Mutations in a nanobody designed against ribosomal protein bS6

The target is small ribosomal subunit protein bS6 from Desulfovibrionales.

Target sequence: MVNKYEALLLFHPEVGTDGRRETLDKFAGVINSQGGQIVEEDDWGKRTLAYPIQKVTRGHYVRLEFALEGTAVTELERRIRITDGIMKFLTVKLADNFEPQAEEAA

Starting nanobody, numbered sequentially along the chain: QVQLVESGGGLVQAGGSLRLSCAASGYTDSIFVMGWYRQAPGKERELVAGIYVPGGRPYYADSVKGRFTISRDNAKNTVYLQMNSLKPEDTAVYYCAANLEGENNGYYWGQGTQVTVSS

The predicted pose of the binder on its target:
């Protein structure tokens, strides 16, 4: 059963635009390989953190909204967890039984 | 040890409103997320709304978007959930939840507050 999720990713500020793009493309690949689909990518930009994380006081937030089988979310989270340059992430389920758009539309 | 104290639950007619509050105390790390989950009888606990503390950005389950609003009082580490246009399907125990920056897995949970929406 495909559900809709959101992942918030906090990138180390030194990763840079190309590094974030490469990383996000890899996560999209993992999602697609598991029969899922990116619904929305929302770049929240670099922000001053309310508290230091890994000794830095700024980070770059990117939000991914995606459709994925619930059983496949664990593999996505594993891939995120081992990715250098991501200081923190959180995945939440937004909806059950989501019907994503046709794959070519993504 | 983190302690979360909810308040504001109760009985309300469909179409009505309620406001939930959750105060966090006792934490030793910075809070990354605070928010609300709910659980109706026979169902799994599900997201209602959350707020990313460092950036102050809210997020919502699709079922409540447009009807519920989460906000945070930065000075008191307190979050509020304004629930408008309530429906019988919103009936559940509502749990405050917090995820700390130093913990990548799991949430701290409050004891829960009952919200009952009658038709």
């Amino acid at each position: 059963m495909v559900n809709k999720y959101e992942a918030l990713l906090l990138f180390h500020p030194e990763v840079g635009t190309d590094g974030r793009r490469e990383t996000l493309d890899k996560f999209a690949g993992v999602i697609n390989s598991q029969g899922g689909q990116i619904v929305e990518e929302d770049d929240w930009g670099k922000r001053t953190l309310a508290y230091p994380i890994q000794k830095v006081t700024r980070g770059h937030y990117v939000r991914l909204e995606f459709a994925l089988e619930g059983t496949a979310v664990t593999e996505l989270e594993r891939r995120i967890r081992i990715t250098d340059g991501i200081m923190k992430f959180l995945t939440v389920k937004l909806a059950d039984n989501f019907e994503p758009q046709a794959e070519e539309a993504a | 040890q983190v302690q979360l104290v909810e308040s504001g639950g109760g009985l309300v007619q469909a179409g009505g409103s309620l406001r939930l509050s959750c105060a966090a105390s006792g934490y030793t790390d910075s809070i990354f997320v605070m928010g609300w989950y709910r659980q109706a009888p026979g169902k799994e606990r599900e997201l209602v709304a959350g707020i990313y503390v460092p950036g102050g950005r809210p997020y919502y389950a699709d079922s409540v978007k447009g009807r519920f609003t989460i906000s945070r009082d930065n000075a008191k580490n307190t979050v509020y959930l304004q629930m408008n246009s309530l429906k019988p399907e919103d009936t559940a125990v509502y749990y405050c939840a917090a995820n700390l920056e130093g913990e990548n897995n799991g949430y701290y949970w409050g004891q829960g507050t009952q919200v009952t929406v009658s038709s």

All structures and outcomes here are computed, with each effect drawn from a comparison of predicted interfaces, and none is measured.

The F32P+G55R mutant looks like a step backward from the starting design in the predictions. Binder F32, in CDR1, originally rests against target K88, while G55, in CDR2, only grazes target Y61. The mutant has no reliable placement on the target. Losing the aromatic ring or crowding the CDR2 loop with arginine could each be responsible, and the starting sequence remains the working design.

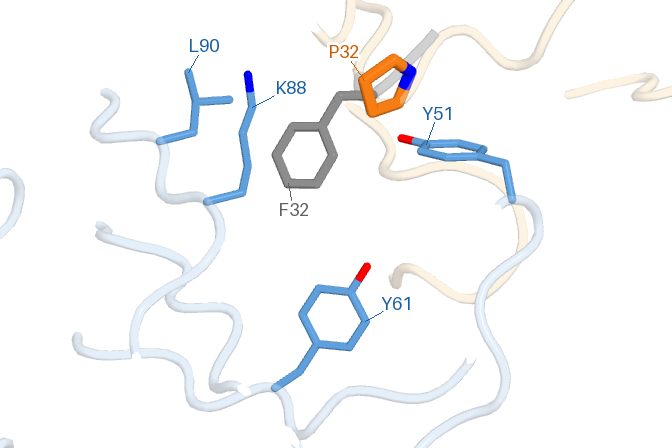
F32P, overlaid on the earlier pose, near target Y51, Y61, K88 and L90, with the old side chain gray, the new one orange and target residues blue. Only one of the repeated predictions is pictured each time, with dashes for its possible hydrogen bonds; only those that persist from model to model count as bonds in the text.

For P54G+N99F, the predicted result is worse. Binder P54, in CDR2, lies against target L49 and Y51, and N99, in CDR3, hydrogen bonds to target K88. Glycine loosens a loop, and a phenylalanine side chain cannot form that bond. The model cannot dock this mutant with confidence, and the two effects cannot be separated.

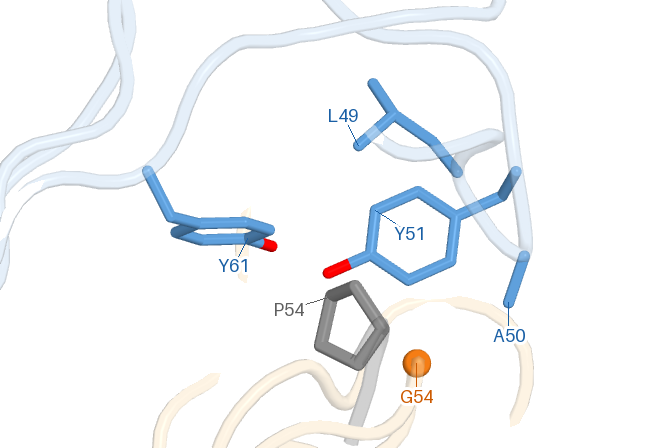
P54G, overlaid on the earlier pose, near target L49, A50, Y51 and Y61.

Y59W probably impairs binding, according to the prediction. Binder Y59, in CDR2, sits against V92 on a target strand, and tryptophan leaves no dependable pose. Because this mutation is made alone, the loss belongs to position 59, where the larger ring may not fit against the sheet.

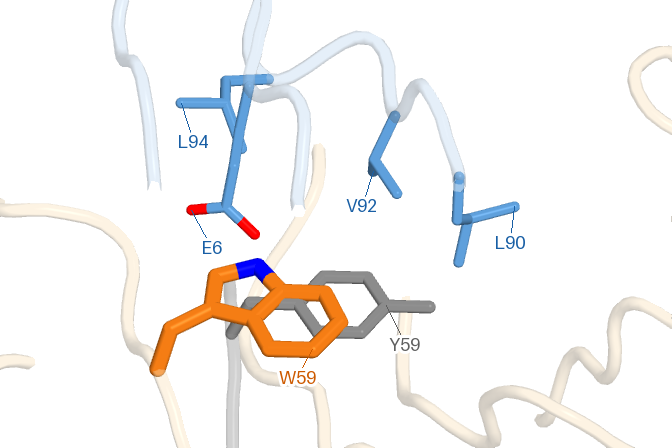
Y59W beside target E6, L90, V92 and L94.

Per the model, R57K+E101R probably leaves recognition of the target intact. In CDR2, lysine keeps the contact that R57 makes with target W44, but sits near the like charge of target R47. In CDR3, E101 lies against target Y51 and I53, whereas arginine instead hydrogen bonds to the backbone of target P52. Gains and losses may cancel, and neither mutation is kept.

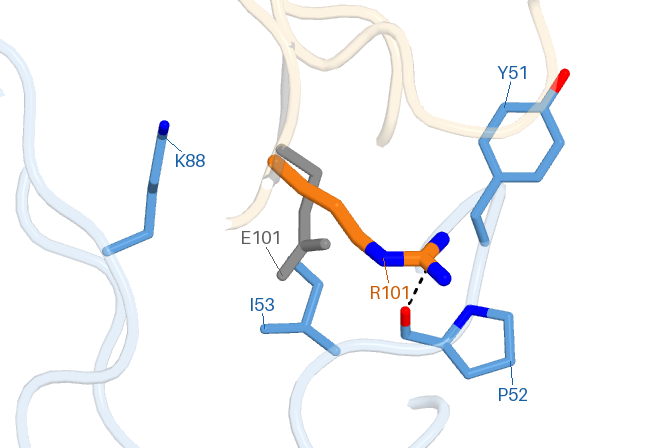
E101R beside target Y51, P52, I53 and K88.

The modelled S30G mutant looks no better or worse than the working design. Binder S30, in CDR1, merely brushes target Y51, and glycine makes no consistent contact. The serine side chain appears to contribute little, and the working design is unchanged.

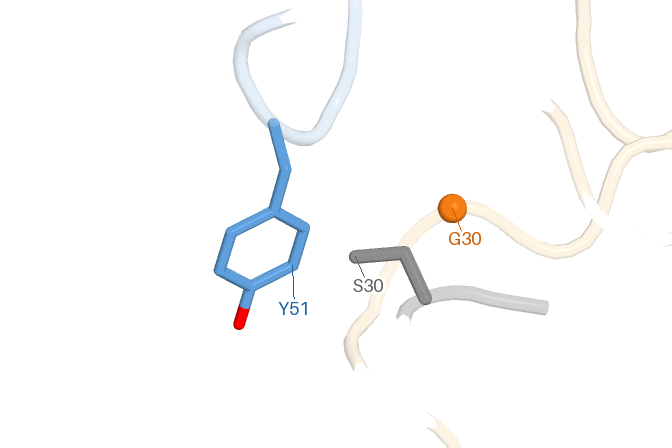
S30G beside target Y51.

For P54A+Y59W, the computed verdict is worse. The mutations alter the binder residues that meet target L49 and Y51 (P54) and V92 (Y59), and no trustworthy complex emerges. Y59W is already unfavorable alone, so this result says little about alanine at position 54.

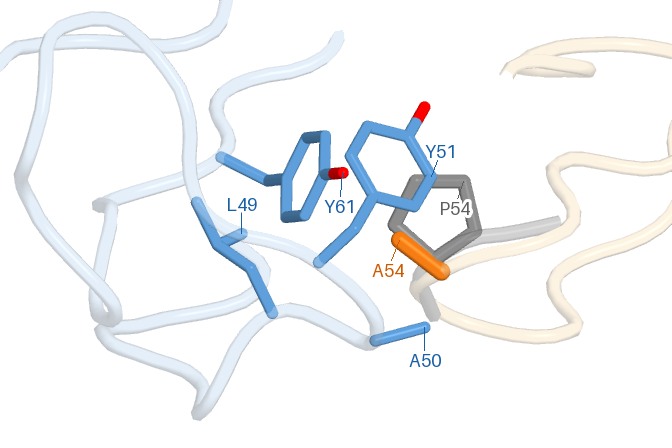
P54A, overlaid on the earlier pose, near target L49, A50, Y51 and Y61.

F32Y+R57Y is expected to impair binding. Binder F32 and R57 lean on target K88 and W44, respectively, and the mutant's position on the target is uncertain. The added hydroxyl at 32 may lack a partner, or the rigid ring at 57 may fit poorly where a flexible chain lay. Both mutations are set aside.

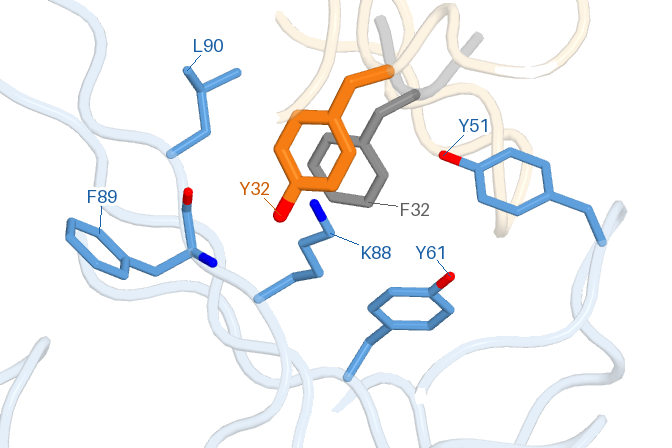
F32Y beside target Y51, Y61, K88, F89 and L90.

In the model, S30V+Y107V probably weakens recognition of the target. Binder S30 has only marginal contact with target Y51, as does Y107, in CDR3, with target L90 and V92. Such light contacts do not explain why the mutant lacks a convincing pose. Valine, branched close to the backbone, might disturb the shape of either loop.

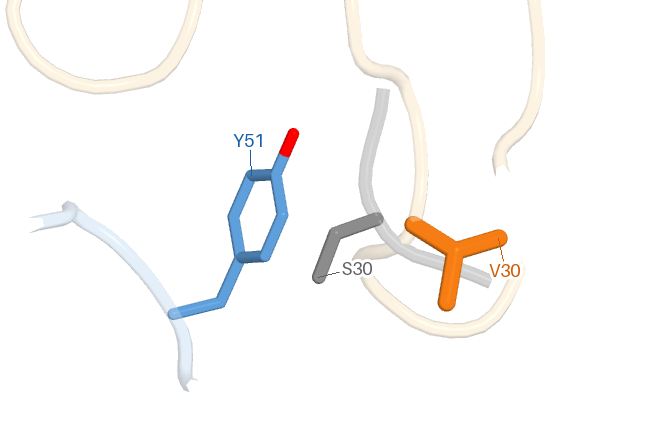
S30V, overlaid on the earlier pose, near target Y51.

The N99Y+N104E mutant looks like a setback in the predictions. Both CDR3 residues face target K88, with N99 hydrogen bonding to it and N104 just reaching it. Although glutamate could in principle pair with the lysine, the model finds no reliable arrangement. This is another unfavorable pair with an aromatic residue at 99, which hints that the position needs something small and polar.

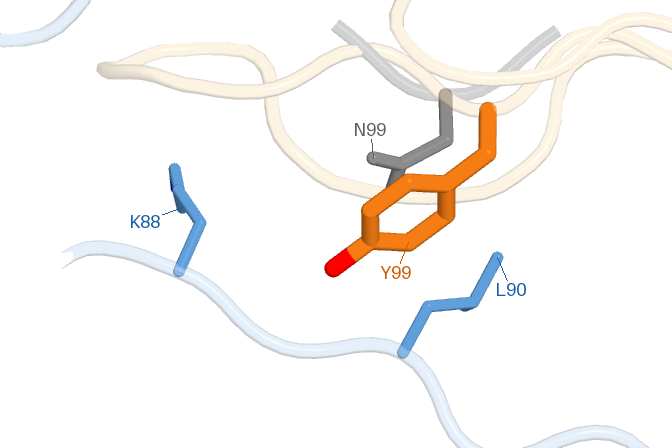
N99Y beside target K88 and L90.

For S30G+N105E, the predicted result is better. Binder N105, in CDR3, has no lasting contact, but glutamate forms a salt bridge with R81 on a target helix and lies against target F89. G30, like the serine, only skims target Y51. Since S30G alone is neutral, the gain most likely comes from the longer, acidic side chain at 105. This mutant becomes the working design.

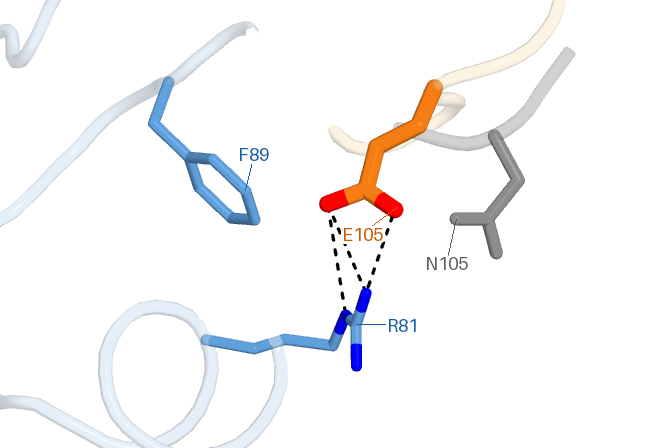
N105E beside target R81 and F89.

G55P+E101L probably improves binding, as modelled. Binder G55 scarcely reaches target R47, whereas proline settles against both W44 and R47. L101 keeps the glutamate's contacts with target Y51 and I53 and adds A50, and binder D29 also comes to rest on Y51. Leucine plausibly suits this nonpolar target loop better than a carboxylate does, and proline may stiffen CDR2, but their shares are unknown. Both are carried forward.

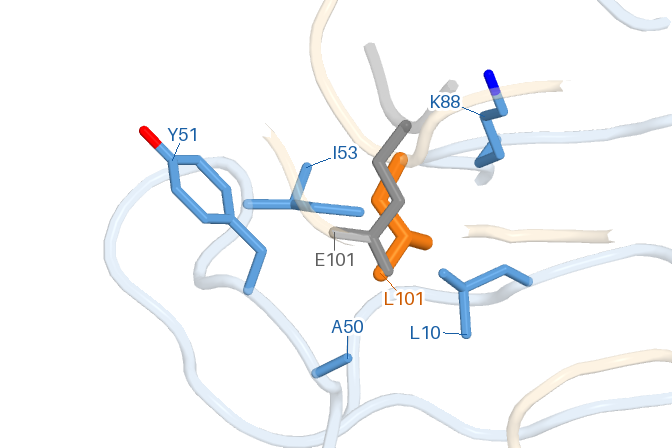
E101L beside target L10, A50, Y51, I53 and K88.

Per the model, Y52F+N99F probably impairs recognition of the target severely. In the working design, CDR2 residue Y52 hydrogen bonds to target E6 and nestles against E6, L8 and W44, while N99 bonds to target K88. Phenylalanine at both positions removes the polar groups behind these bonds, and no credible pose remains. Either loss, or the two together, could explain the large drop.

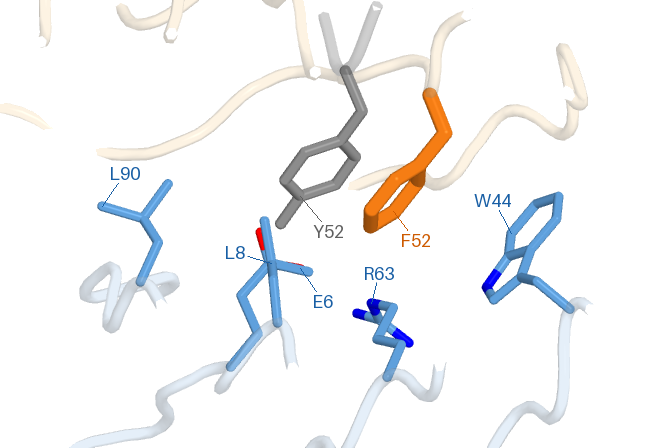
Y52F beside target E6, L8, W44, R63 and L90.

The modelled P54A+R57K mutant looks like an improvement. Binder P54 by now only grazes target T48 and Y61, whereas alanine sits against Y61, and the neighboring P55 gains contact with that ring too. K57 stays on target W44, giving up the arginine's salt bridge with target E6 but also its contact with the like-charged R63. A closer fit of CDR2, less repulsion or both may outweigh the lost bridge. Both mutations enter the working design.

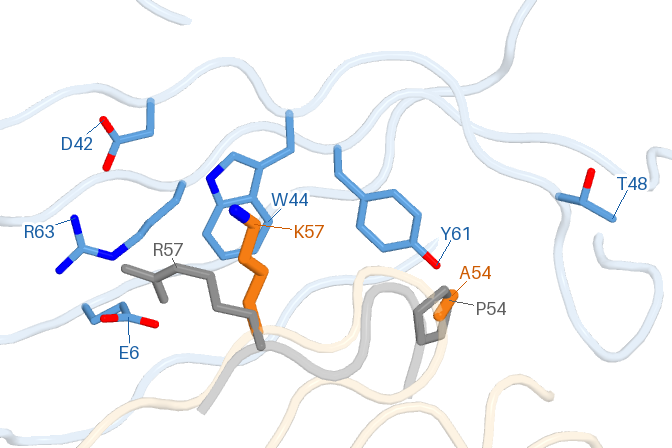
R57K and P54A beside target E6, D42, W44, T48, Y61 and R63.

For F32K+G102R, the computed verdict is far worse. Binder F32 now lies against target L8, K88 and L90, and G102, in CDR3, is at the edge of K88. The mutant cannot be placed with confidence. Both mutations bring positive charge toward a target lysine, and F32K also takes a ring off a largely nonpolar patch, so repulsion and lost packing are both plausible causes.

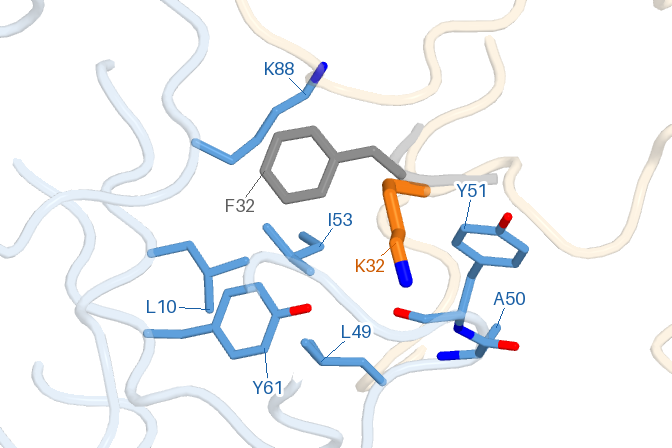
F32K, overlaid on the earlier pose, near target L10, L49, A50, Y51, I53, Y61 and K88.

V33A is predicted to improve binding. Binder V33, in CDR1, presses on target L90, while alanine hardly reaches it. The contacts alone do not explain the gain, though a smaller side chain may let its neighbors settle more comfortably on the sheet. V33A joins the working design.

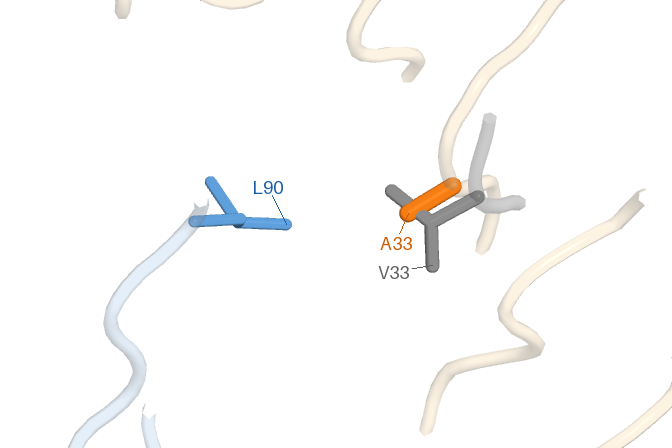
V33A beside target L90.

In the model, L101I probably leaves recognition of the target about the same. Isoleucine keeps the contacts with target Y51 and I53 and adds K88, and binder Y107 moves onto target L90. In exchange, binder N104 loses its backbone hydrogen bond to K88, and E105 loses both the R81 salt bridge and the F89 contact. These shifts along CDR3 appear to balance, and leucine is retained.

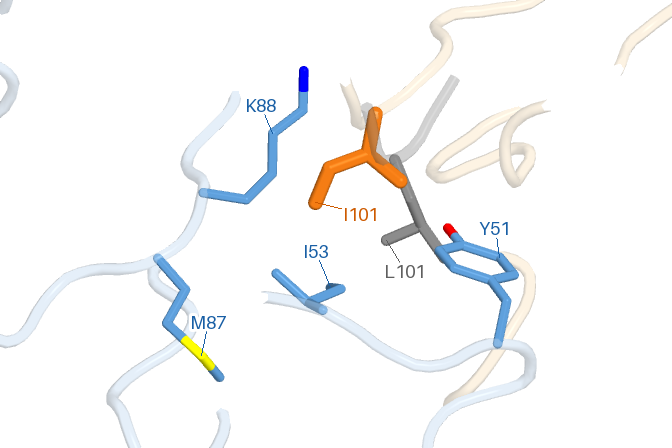
L101I beside target Y51, I53, M87 and K88.

The Y52L+N104E mutant looks like a step backward in the predictions. Binder L52 still meets target L8 and W44 and reaches Y61, but loses the tyrosine's hydrogen bond to E6. E104 only repeats the asparagine's backbone hydrogen bond to target K88. Elsewhere, binder F32 leaves target L8 and P55 shifts from W44 to R47, while binder D29 bonds to Y51 and Y59 meets L8. The lost E6 bond is a plausible cause, although N104E cannot be excluded, and the mutant is not kept.

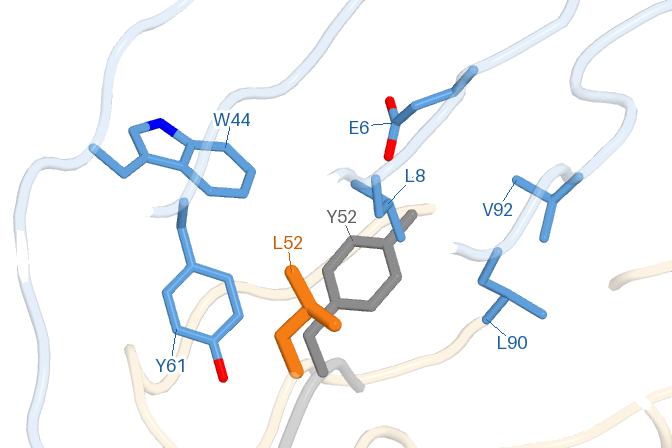
Y52L beside target E6, L8, W44, Y61, L90 and V92.

The best design overall is S30G+V33A+P54A+G55P+R57K+E101L+N105E. It is predicted to be far better than the starting nanobody, and its interface is modelled with confidence.

Final sequence: QVQLVESGGGLVQAGGSLRLSCAASGYTDGIFAMGWYRQAPGKERELVAGIYVAPGKPYYADSVKGRFTISRDNAKNTVYLQMNSLKPEDTAVYYCAANLLGENEGYYWGQGTQVTVSS

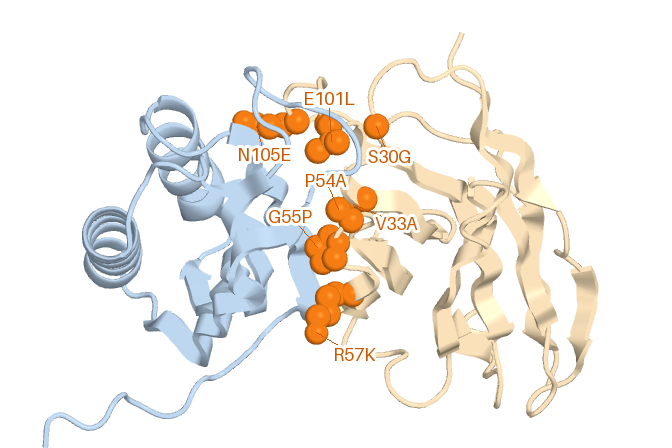
The final complex, with the target pale blue, the binder pale orange and side chains that differ from the start as orange spheres.

The predictions favor a binder that covers the nonpolar face of the target's sheet and anchors itself with polar contacts. Binder F32 supplies a ring against target L8, Y61, K88 and L90, and Y52 combines packing on L8 and W44 with a hydrogen bond to E6. Binder Y59 and framework L47 cover target V92, and framework D62, never varied here, pairs with target K4 and the backbone of L94. Compact residues suit binder positions 33, 54 and 55, with P55 against target W44 and Y61, and K57 also on W44.

In CDR3, the predictions favor the small, polar N99 at target K88, which also takes backbone hydrogen bonds from binder L100, E103 and N104. Leucine or isoleucine at 101 suits target Y51 and I53. Glutamate at 105 reaches target R81 and F89, though the neutral L101I result suggests that these contacts can be traded for others.

The clearest thing to avoid is tryptophan at binder position 59. The predictions also disfavor replacing F32 or Y52, putting an aromatic residue at 99, and adding positive charge at 32 and 102 beside target K88, but these warnings all rest on double mutants and remain inferences.